Reading a minibinder interface against a DUF1893 protein

The target is a DUF1893 domain-containing protein from Chloroflexota: MYTDMFSAFLASDDTLRIYQDETLIFSSQKDQLLPLLEYITDYGSEQQPVTLFDKIMGNAAALLAIKATCREVYSPLGSELAIKTLEKFGIEYHLTEIVPYIQRPDGKGMCPMEKLSIGKEPEEFYQEIKTRIEANKK

The starting design is a minibinder of 93 residues: NDPEMNREYLYYFLDSAAMYLIRRLWTAKAAQGSVPDGEVRRIAREVVGEWAHVAPEDLLEVVLDEVMRLFPKSETEEEAVAAAHRYVAELLQ

Structure prediction before any mutation:
């Protein structure tokens, strides 16, 4: 059962952990979506689903988790927007606290990635992020 | 592409780089008592390198220079975080 692994995650400085069965295959302490983007770019597996532990499960994280071939997610904080997406794609989720949407850290509105994620499919969202990265390098 | 959404995208990643540098610096300070200027600059360069594929390096350098300036002036990590959030938001207006 992943309950002990989730407790260890919460006690750690890691912001993201990805398990294949009970084997930790990826971890990071970088904030927000960057670790998950790095995982998808560098590690993605099309054949074997993973369990994902993330400190914040907003809709953007949910779409990328689906892109990463995730079958189940654990997080201390999730959004109703993320739940709709996870349910649509049949992903099991275990979210301690649920909020309507992920807020900006200053509380002045919706988190930018939550906002950008609305109405997007997983591949569409991943490609949009990649396109914006390329546009910003110019 | 919506210009408002481009600004929100940049805010997100520039802000996240600032937060990561802040966390790195306060962790080092807690472990060592103080962080030499050379080490502060080395850590900042590492963060630029790690974020360069999601945000322009010149903007990252501007933001992280401000974090380095805030570091000795802030009494708590939370104070530095709040100031950095404001700076990034104002930079992108």
């Amino acid at each position: 059962m992943y309950t002990d692994m989730f407790s260890a995650f919460l006690a750690s400085d890691d912001t993201l952990r990805i398990y294949q069965d009970e084997t930790l295959i990826f971890s990071s302490q970088k904030d927000q979506l960057l670790p998950l983007l790095e995982y998808i770019t560098d590690y993605g597996s099309e054949q074997q689903p993973v369990t994902l532990f993330d400190k914040i499960m907003g809709n953007a994280a949910a779409l990328l988790a689906i892109k990463a071939t995730c079958r189940e997610v654990y997080s201390p904080l999730g959004s109703e927007l993320a739940i709709k997406t996870l349910e649509k794609f049949g992903i099991e989720y275990h979210l301690t606290e649920i909020v309507p949407y992920i807020q900006r850290p200053d509380g002045k509105g919706m988190c930018p990635m939550e906002k950008l994620s609305i109405g997007k499919e997983p591949e569409e969202f991943y490609q949009e992020i990649k396109t914006r990265i390329e546009a910003n390098k110019k | 592409n919506d210009p408002e959404m481009n600004r929100e995208y940049l805010y997100y990643f520039l802000d996240s780089a600032a937060m990561y540098l802040i966390r790195r610096l306060w962790t080092a300070k807690a472990a060592q008592g103080s962080v030499p200027d050379g080490e502060v600059r080395r850590i900042a360069r590492e963060v630029v390198g790690e974020w360069a594929h999601v945000a322009p390096e010149d903007l990252l350098e501007v933001v992280l220079d401000e974090v380095m300036r805030l570091f000795p002036k802030s009494e708590t990590e939370e104070e530095a975080v709040a100031a950095a959030h404001r700076y990034v938001a104002e930079l992108l207006q």

The binder lays its first helix across a hydrophobic patch formed by target Leu33, Leu34, Leu37, Pro112, Met113, Leu116 and Ile133. Around it runs the target's polar rim, including the loops Gln29 to Gln32 and Arg104 to Asp106, along with Arg132 and Asn136. Every structure and outcome here is computed rather than measured. Each design mutates the best binder so far and is compared with it, and mutations are dropped unless said to carry forward.

Q: Would Tyr11→Gln + Tyr12→Thr be a gain or a loss for binding?

A: A large predicted loss. Binder Tyr11 rests against target Arg104, while Tyr12 contacts target Gln32, Leu33, Cys111, Pro112 and Met113, hydrogen bonding to Gln32 and the Leu33 backbone. The variant cannot be placed reliably. Threonine is probably too short to fill that site, though either mutation could contribute.

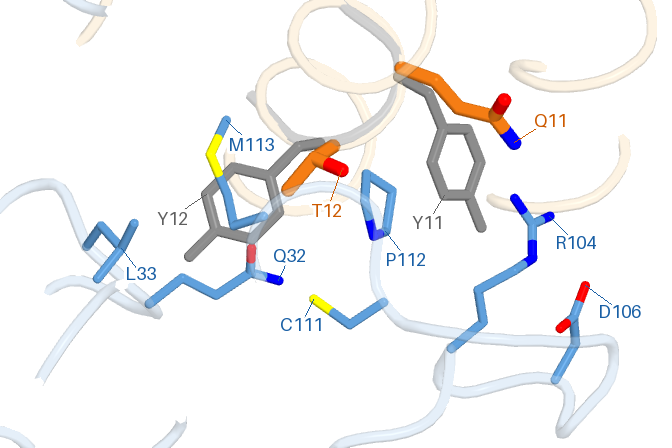
Tyr11→Gln + Tyr12→Thr laid onto the earlier pose near target Gln32, Arg104 and Met113, with old side chains gray, new ones orange and target residues blue. The close-ups each come from a single predicted structure, whose polar contacts are dashed; the text goes by what most predictions agree on, which may be fewer bonds.

Q: What does Asp15→Pro + His85→Arg do to affinity?

A: It sharply reduces predicted affinity. Beforehand, binder Asp15 grazes target Gln32 and Pro105, and binder His85 leans on that same proline. Afterwards no convincing complex emerges. Proline lacks a backbone amide hydrogen and may disrupt the first helix, but its effect is not isolated.

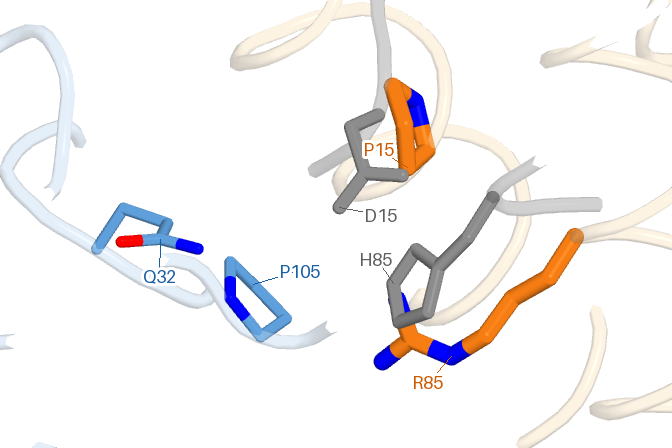
Asp15→Pro + His85→Arg beside target Gln32 and Pro105.

Q: Would Ser16→Leu + His53→Gln bind any differently from the best design so far?

A: Yes, more weakly, the prediction says. Binder Ser16 sits against target Gln32, and binder His53 brushes target Leu34, Glu38, Ile133 and Lys137. Leucine may crowd the polar loop, although the variant's placement is too uncertain to confirm this.

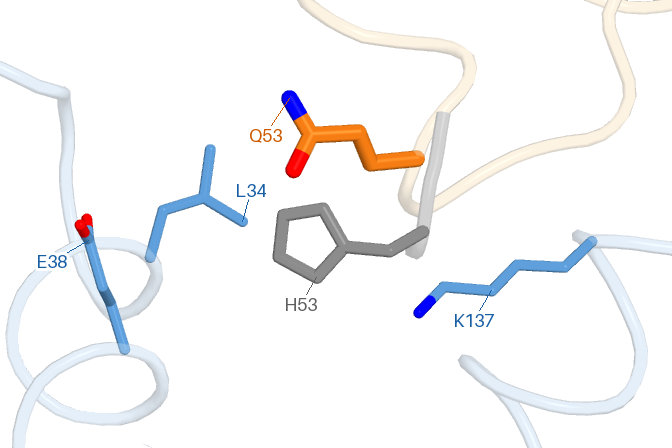
His53→Gln near target Leu34, Glu38 and Lys137.

Q: How does Ala30→Arg + Val81→Arg alter recognition of the target?

A: Predicted recognition improves, and both mutations carry forward. These positions, in the binder's first and fourth helices, make no consistent target contact before or after. Binder Tyr11 gains a contact with target Pro105, but the contacts do not really explain the improvement.

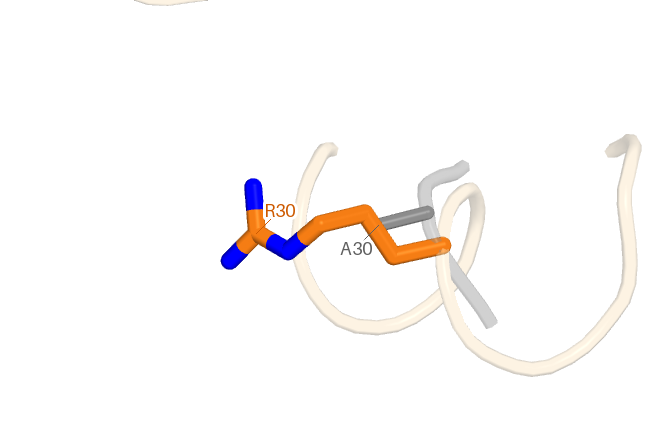
Ala30→Arg, with no target residue close enough to draw.

Q: Would Tyr12→Ala + His53→Asp help or hurt the interaction?

A: It is predicted to hurt badly, leaving no dependable pose. Alanine removes the ring lying against target Leu33, Pro112 and Met113, along with its hydrogen bonds. Binder His53 now contacts target Leu34 and Glu38, so aspartate there may also repel the glutamate.

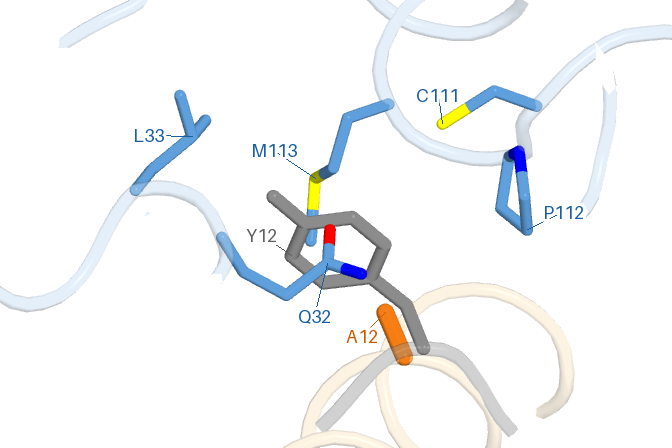
Tyr12→Ala among target Gln32, Leu33, Cys111, Pro112 and Met113.

Q: Does Asp15→Lys + Ser16→His damage binding?

A: It does; modelled binding suffers greatly. Binder Asp15 lies against target Pro105, and binder Ser16 just reaches target Asp31. The variant has no trustworthy placement, so the reversed charge, the added bulk or both could be responsible.

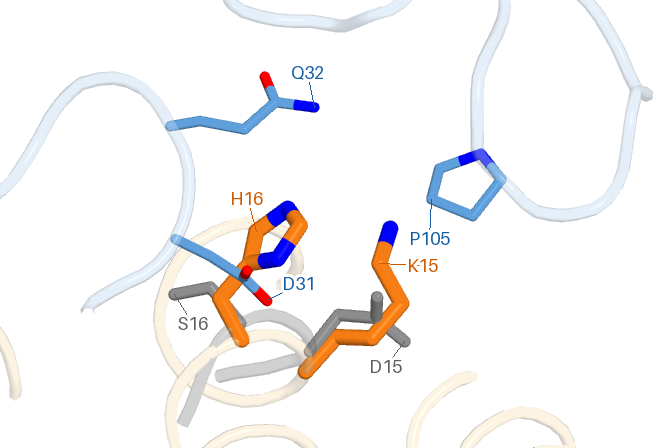
Asp15→Lys + Ser16→His beside target Asp31, Gln32 and Pro105.

Q: Would Ser16→Asn alone be a gain or a loss?

A: A predicted loss. Where serine only skims target Asp31, asparagine contacts target Gln32 and hydrogen bonds to it, but binder His53 loses touch with target Glu38. The larger side chain may nudge the binder out of position. An added hydrogen bond does not guarantee a better interface.

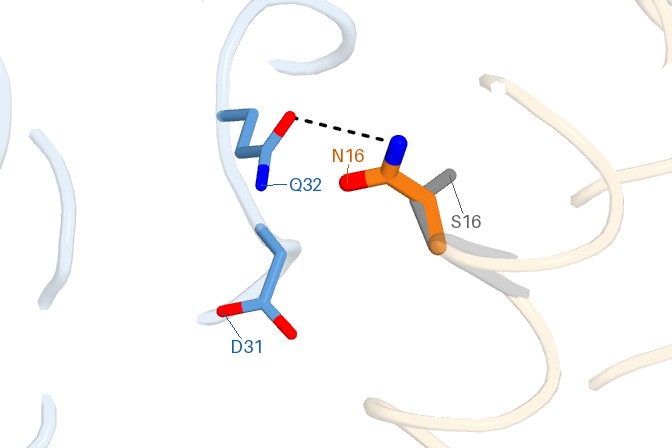
Ser16→Asn next to target Asp31 and Gln32.

Q: What does His53→Trp + Leu92→Glu do to affinity?

A: It raises predicted affinity, and both mutations carry forward. In the binder's loop, tryptophan keeps histidine's contacts with target Leu34 and Glu38 and adds Leu37. In the fourth helix, Glu92 forms a salt bridge with target Arg104, where leucine had no lasting contact. Binder Tyr9 and Phe13 gain contacts on the hydrophobic patch, although Tyr9 loses target Ile133 and binder Met5 loses target Lys115 and Leu116. Both the broader ring and the charge pair plausibly help.

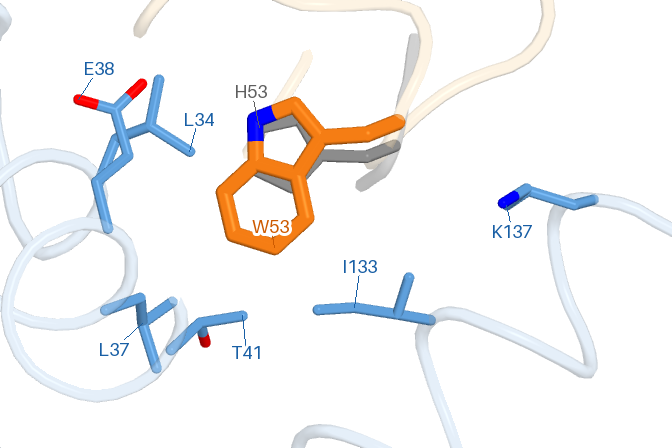
His53→Trp near target Leu34, Leu37 and Glu38.

Q: Would Phe13→Leu + Trp51→Glu bind any differently?

A: Yes, it is expected to bind more weakly. Binder Phe13 contacts target Leu34, Leu37, Met113 and Ile133, whereas leucine keeps only Leu34. In the second helix, Trp51 covers target Lys30 and Leu34, which glutamate hardly reaches. New contacts, including those from binder Thr27 and Arg30 to target Asp13, apparently cannot repay the lost packing.

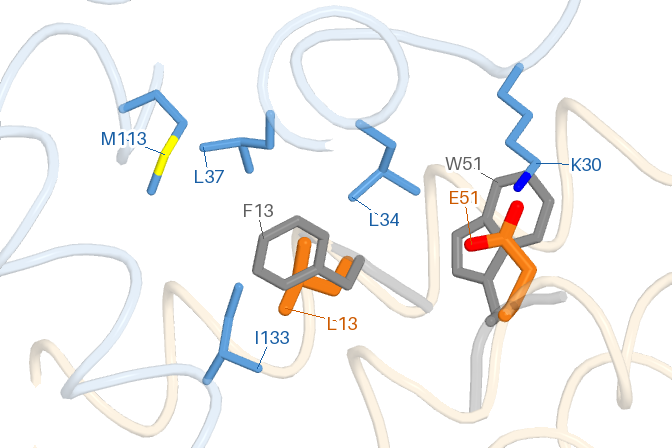
Phe13→Leu + Trp51→Glu with target Lys30, Leu34, Leu37, Met113 and Ile133.

Q: How does Ala89→Ser alter recognition?

A: Computed recognition is essentially unchanged, and alanine stays. This fourth-helix position touches target Asp106 either way, and serine adds a hydrogen bond to it. That bond may merely replace one with water.

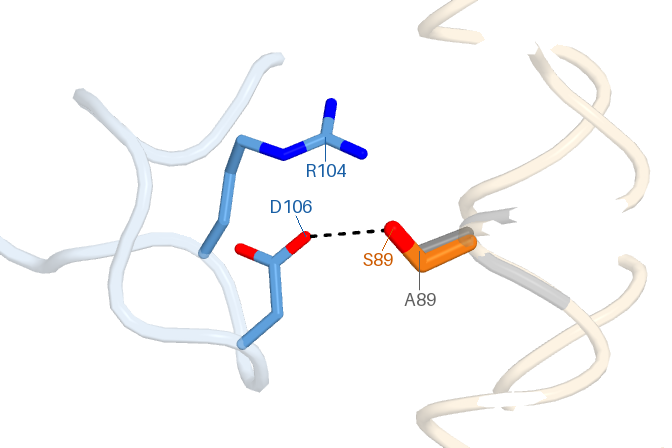
Ala89→Ser beside target Arg104 and Asp106.

Q: Would Phe13→Gly + Tyr20→Leu help or hurt?

A: It hurts severely in the prediction, and no clear binding arrangement remains. Glycine strips the phenyl ring from the target's hydrophobic patch and tends to loosen helices. Leucine replaces the ring resting on target Gln29 and Lys30. Both losses may matter.

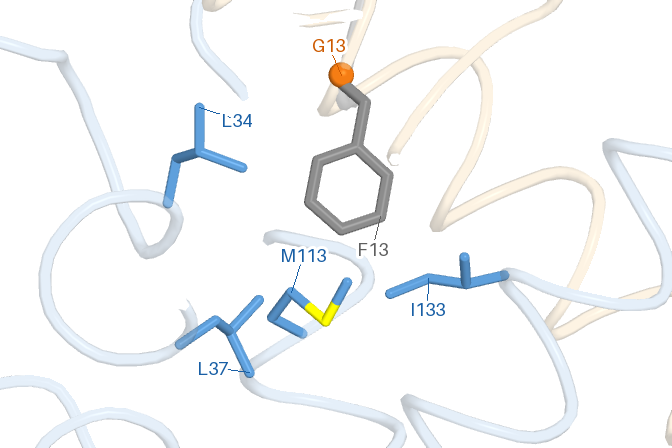
Phe13→Gly laid onto the earlier pose, with target Leu34, Leu37, Met113 and Ile133.

Q: Does Ser16→Tyr + Ala89→Lys damage binding?

A: It does; predicted binding suffers heavily. Binder Ser16 fits against target Asp31 and Gln32, and binder Ala89 against target Asp106. The variant's contacts cannot be read reliably. Crowding by tyrosine would match the other results at position 16, but lysine may share the blame.

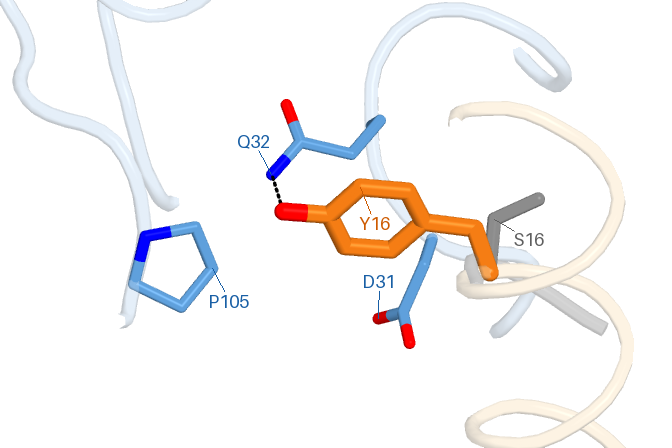
Ser16→Tyr near target Asp31, Gln32 and Pro105.

Q: Would Pro56→Ser + Glu92→Asp be a gain or a loss?

A: A computed loss. Serine gives up the loop proline's faint contact with target Asn136, and aspartate loses the salt bridge to target Arg104. It keeps glutamate's charge but is one carbon shorter, so reach may be the problem. A more flexible loop could also contribute.

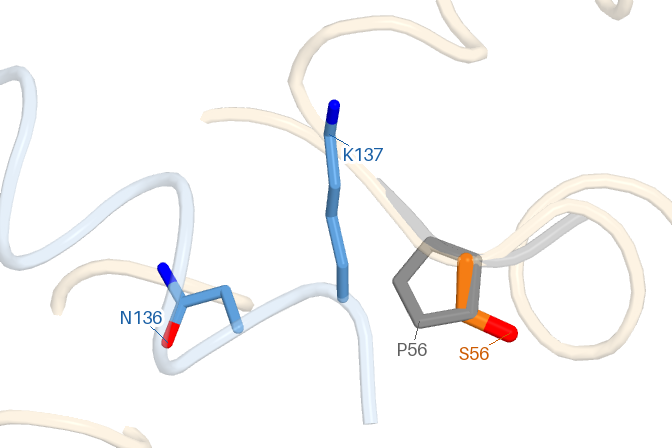
Pro56→Ser near target Asn136 and Lys137.

Q: What does Trp53→Leu + Arg81→Tyr do to affinity?

A: It greatly reduces expected affinity. Binder Trp53 lies on target Leu34, Leu37 and Glu38, while leucine makes only glancing contacts. Binder Arg81 pairs with target Asp31 in the best design so far, and tyrosine loses that salt bridge. Binder Phe13 also slips off target Leu34 and Met113, suggesting that the disturbance spreads inward.

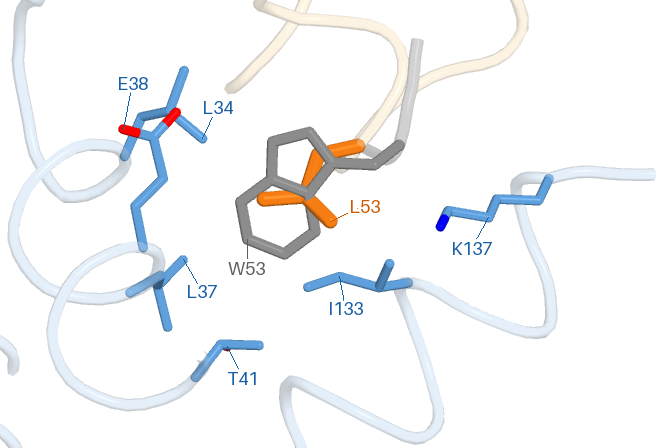
Trp53→Leu with target Leu34, Leu37, Glu38, Ile133 and Lys137.

Q: Would Asn6→Asp + Ala89→Met bind any differently?

A: No, essentially no differently in the prediction, so neither mutation is kept. Aspartate turns a marginal contact with target Arg132 into a salt bridge, and methionine reaches target Arg104 as well as Asp106. However, binder Glu8 loses its salt bridge to that Arg104, and binder Tyr9 loses target Pro112 and Leu116. Gains and losses seem to cancel.

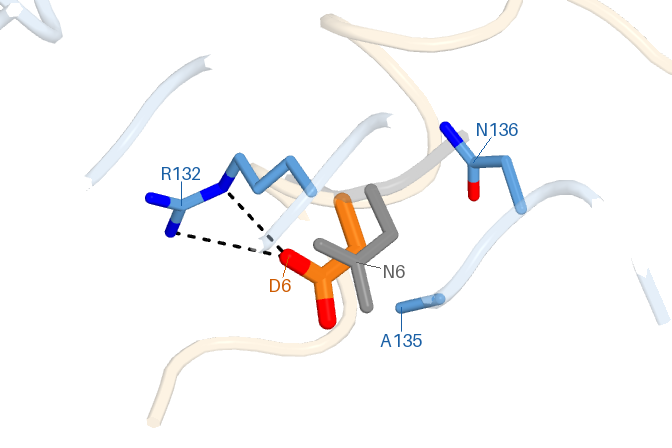
Asn6→Asp beside target Arg132, Ala135 and Asn136.

Q: How does Tyr20→Val alter recognition?

A: Modelled recognition becomes far worse. Binder Tyr20 lies along target Gln29 and Lys30, and with valine the binder finds no settled position. Short, branched valine probably cannot cover these long side chains as a flat ring does, and it suits helices less well. Here a single mutation accounts for the result.

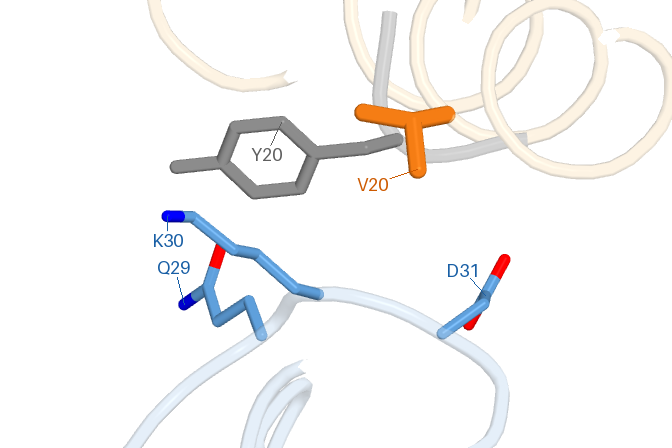
Tyr20→Val next to target Gln29, Lys30 and Asp31.

Q: Would Tyr12→Arg + Arg23→Leu help or hurt?

A: It is expected to hurt a great deal, and no credible complex is obtained. Arginine brings a charge to the largely nonpolar site that tyrosine fills between target Leu33, Cys111 and Met113. Leucine cannot reproduce binder Arg23's salt bridge to target Asp31 or its hydrogen bond to the target's Gln29 backbone. Either could be costly.

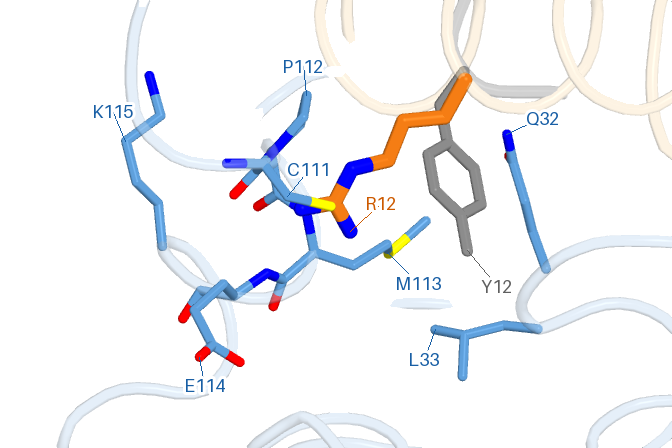
Tyr12→Arg laid onto the earlier pose, with target Gln32, Leu33, Cys111 and Met113.

Q: Does Phe13→Tyr + Arg81→Lys damage binding?

A: It does; predicted binding suffers. Tyrosine keeps target Leu34, Met113 and Ile133 but loses Leu37, perhaps because its hydroxyl suits the oily surface poorly. Lysine retains a positive charge yet loses the salt bridge to target Asp31. Even conservative mutations can cost contacts.

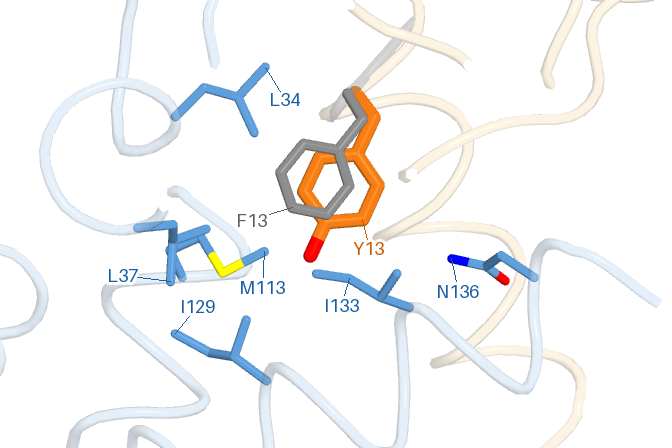
Phe13→Tyr among target Leu34, Leu37, Met113 and Ile133.

Q: Would Tyr9→Ile be a gain or a loss?

A: A large predicted gain, and it carries forward. Isoleucine contacts the same target residues as tyrosine: Pro112, Met113, Leu116 and Arg132. Nearby, binder Met5 regains target Lys115 and Leu116, and the backbone of binder Asp2 hydrogen bonds to target Arg132. The smaller nonpolar side chain may let the start of the first helix settle closer.

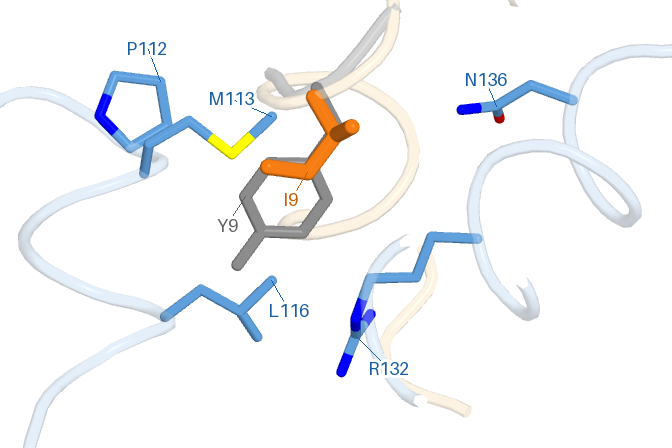
Tyr9→Ile among target Pro112, Met113, Leu116 and Arg132.

The best design overall carries Tyr9→Ile + Ala30→Arg + His53→Trp + Val81→Arg + Leu92→Glu. Its interface is modelled confidently, and it is predicted to bind far better than the start.

Its sequence is: NDPEMNREILYYFLDSAAMYLIRRLWTAKRAQGSVPDGEVRRIAREVVGEWAWVAPEDLLEVVLDEVMRLFPKSETEEEARAAAHRYVAELEQ

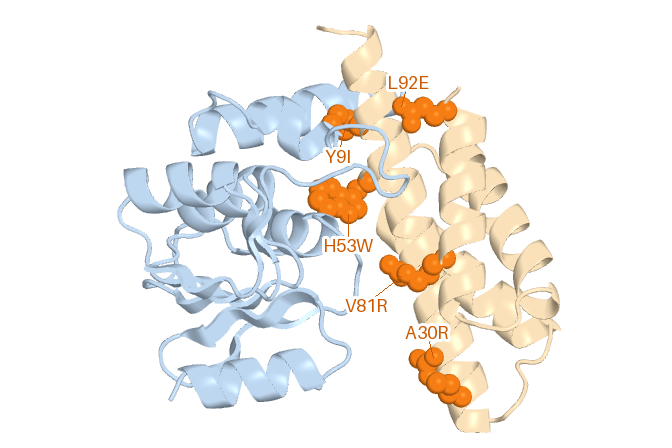
The final complex, with the target pale blue, the binder pale orange and side chains that differ from the start as orange spheres.

For this target, the predictions favor a helix that fits the hydrophobic patch closely. On the binder, that means compact Ile9 against target Pro112, Met113 and Leu116, Tyr12 bonding to the target's Leu33 backbone, and Phe13 on target Leu34, Leu37, Met113 and Ile133. Further along, they favor a small Ser16 and an aromatic Tyr20 beside the target's polar loop, with binder Trp51 and Trp53 covering target Leu34.

At the rim, they favor charged side chains with enough reach: binder Glu8 and Glu92 for target Arg104, and binder Arg23 for target Asp31. Binder Arg81 joins that aspartate in only some models. The evidence is most direct at binder positions 9, 16 and 20, since the other favored residues are tested only in pairs or, for Glu8, not at all. The predictions argue against removing the aromatic anchors at 12, 13, 20, 51 and 53, enlarging position 16, shortening salt-bridging side chains, and placing proline or glycine within the first helix.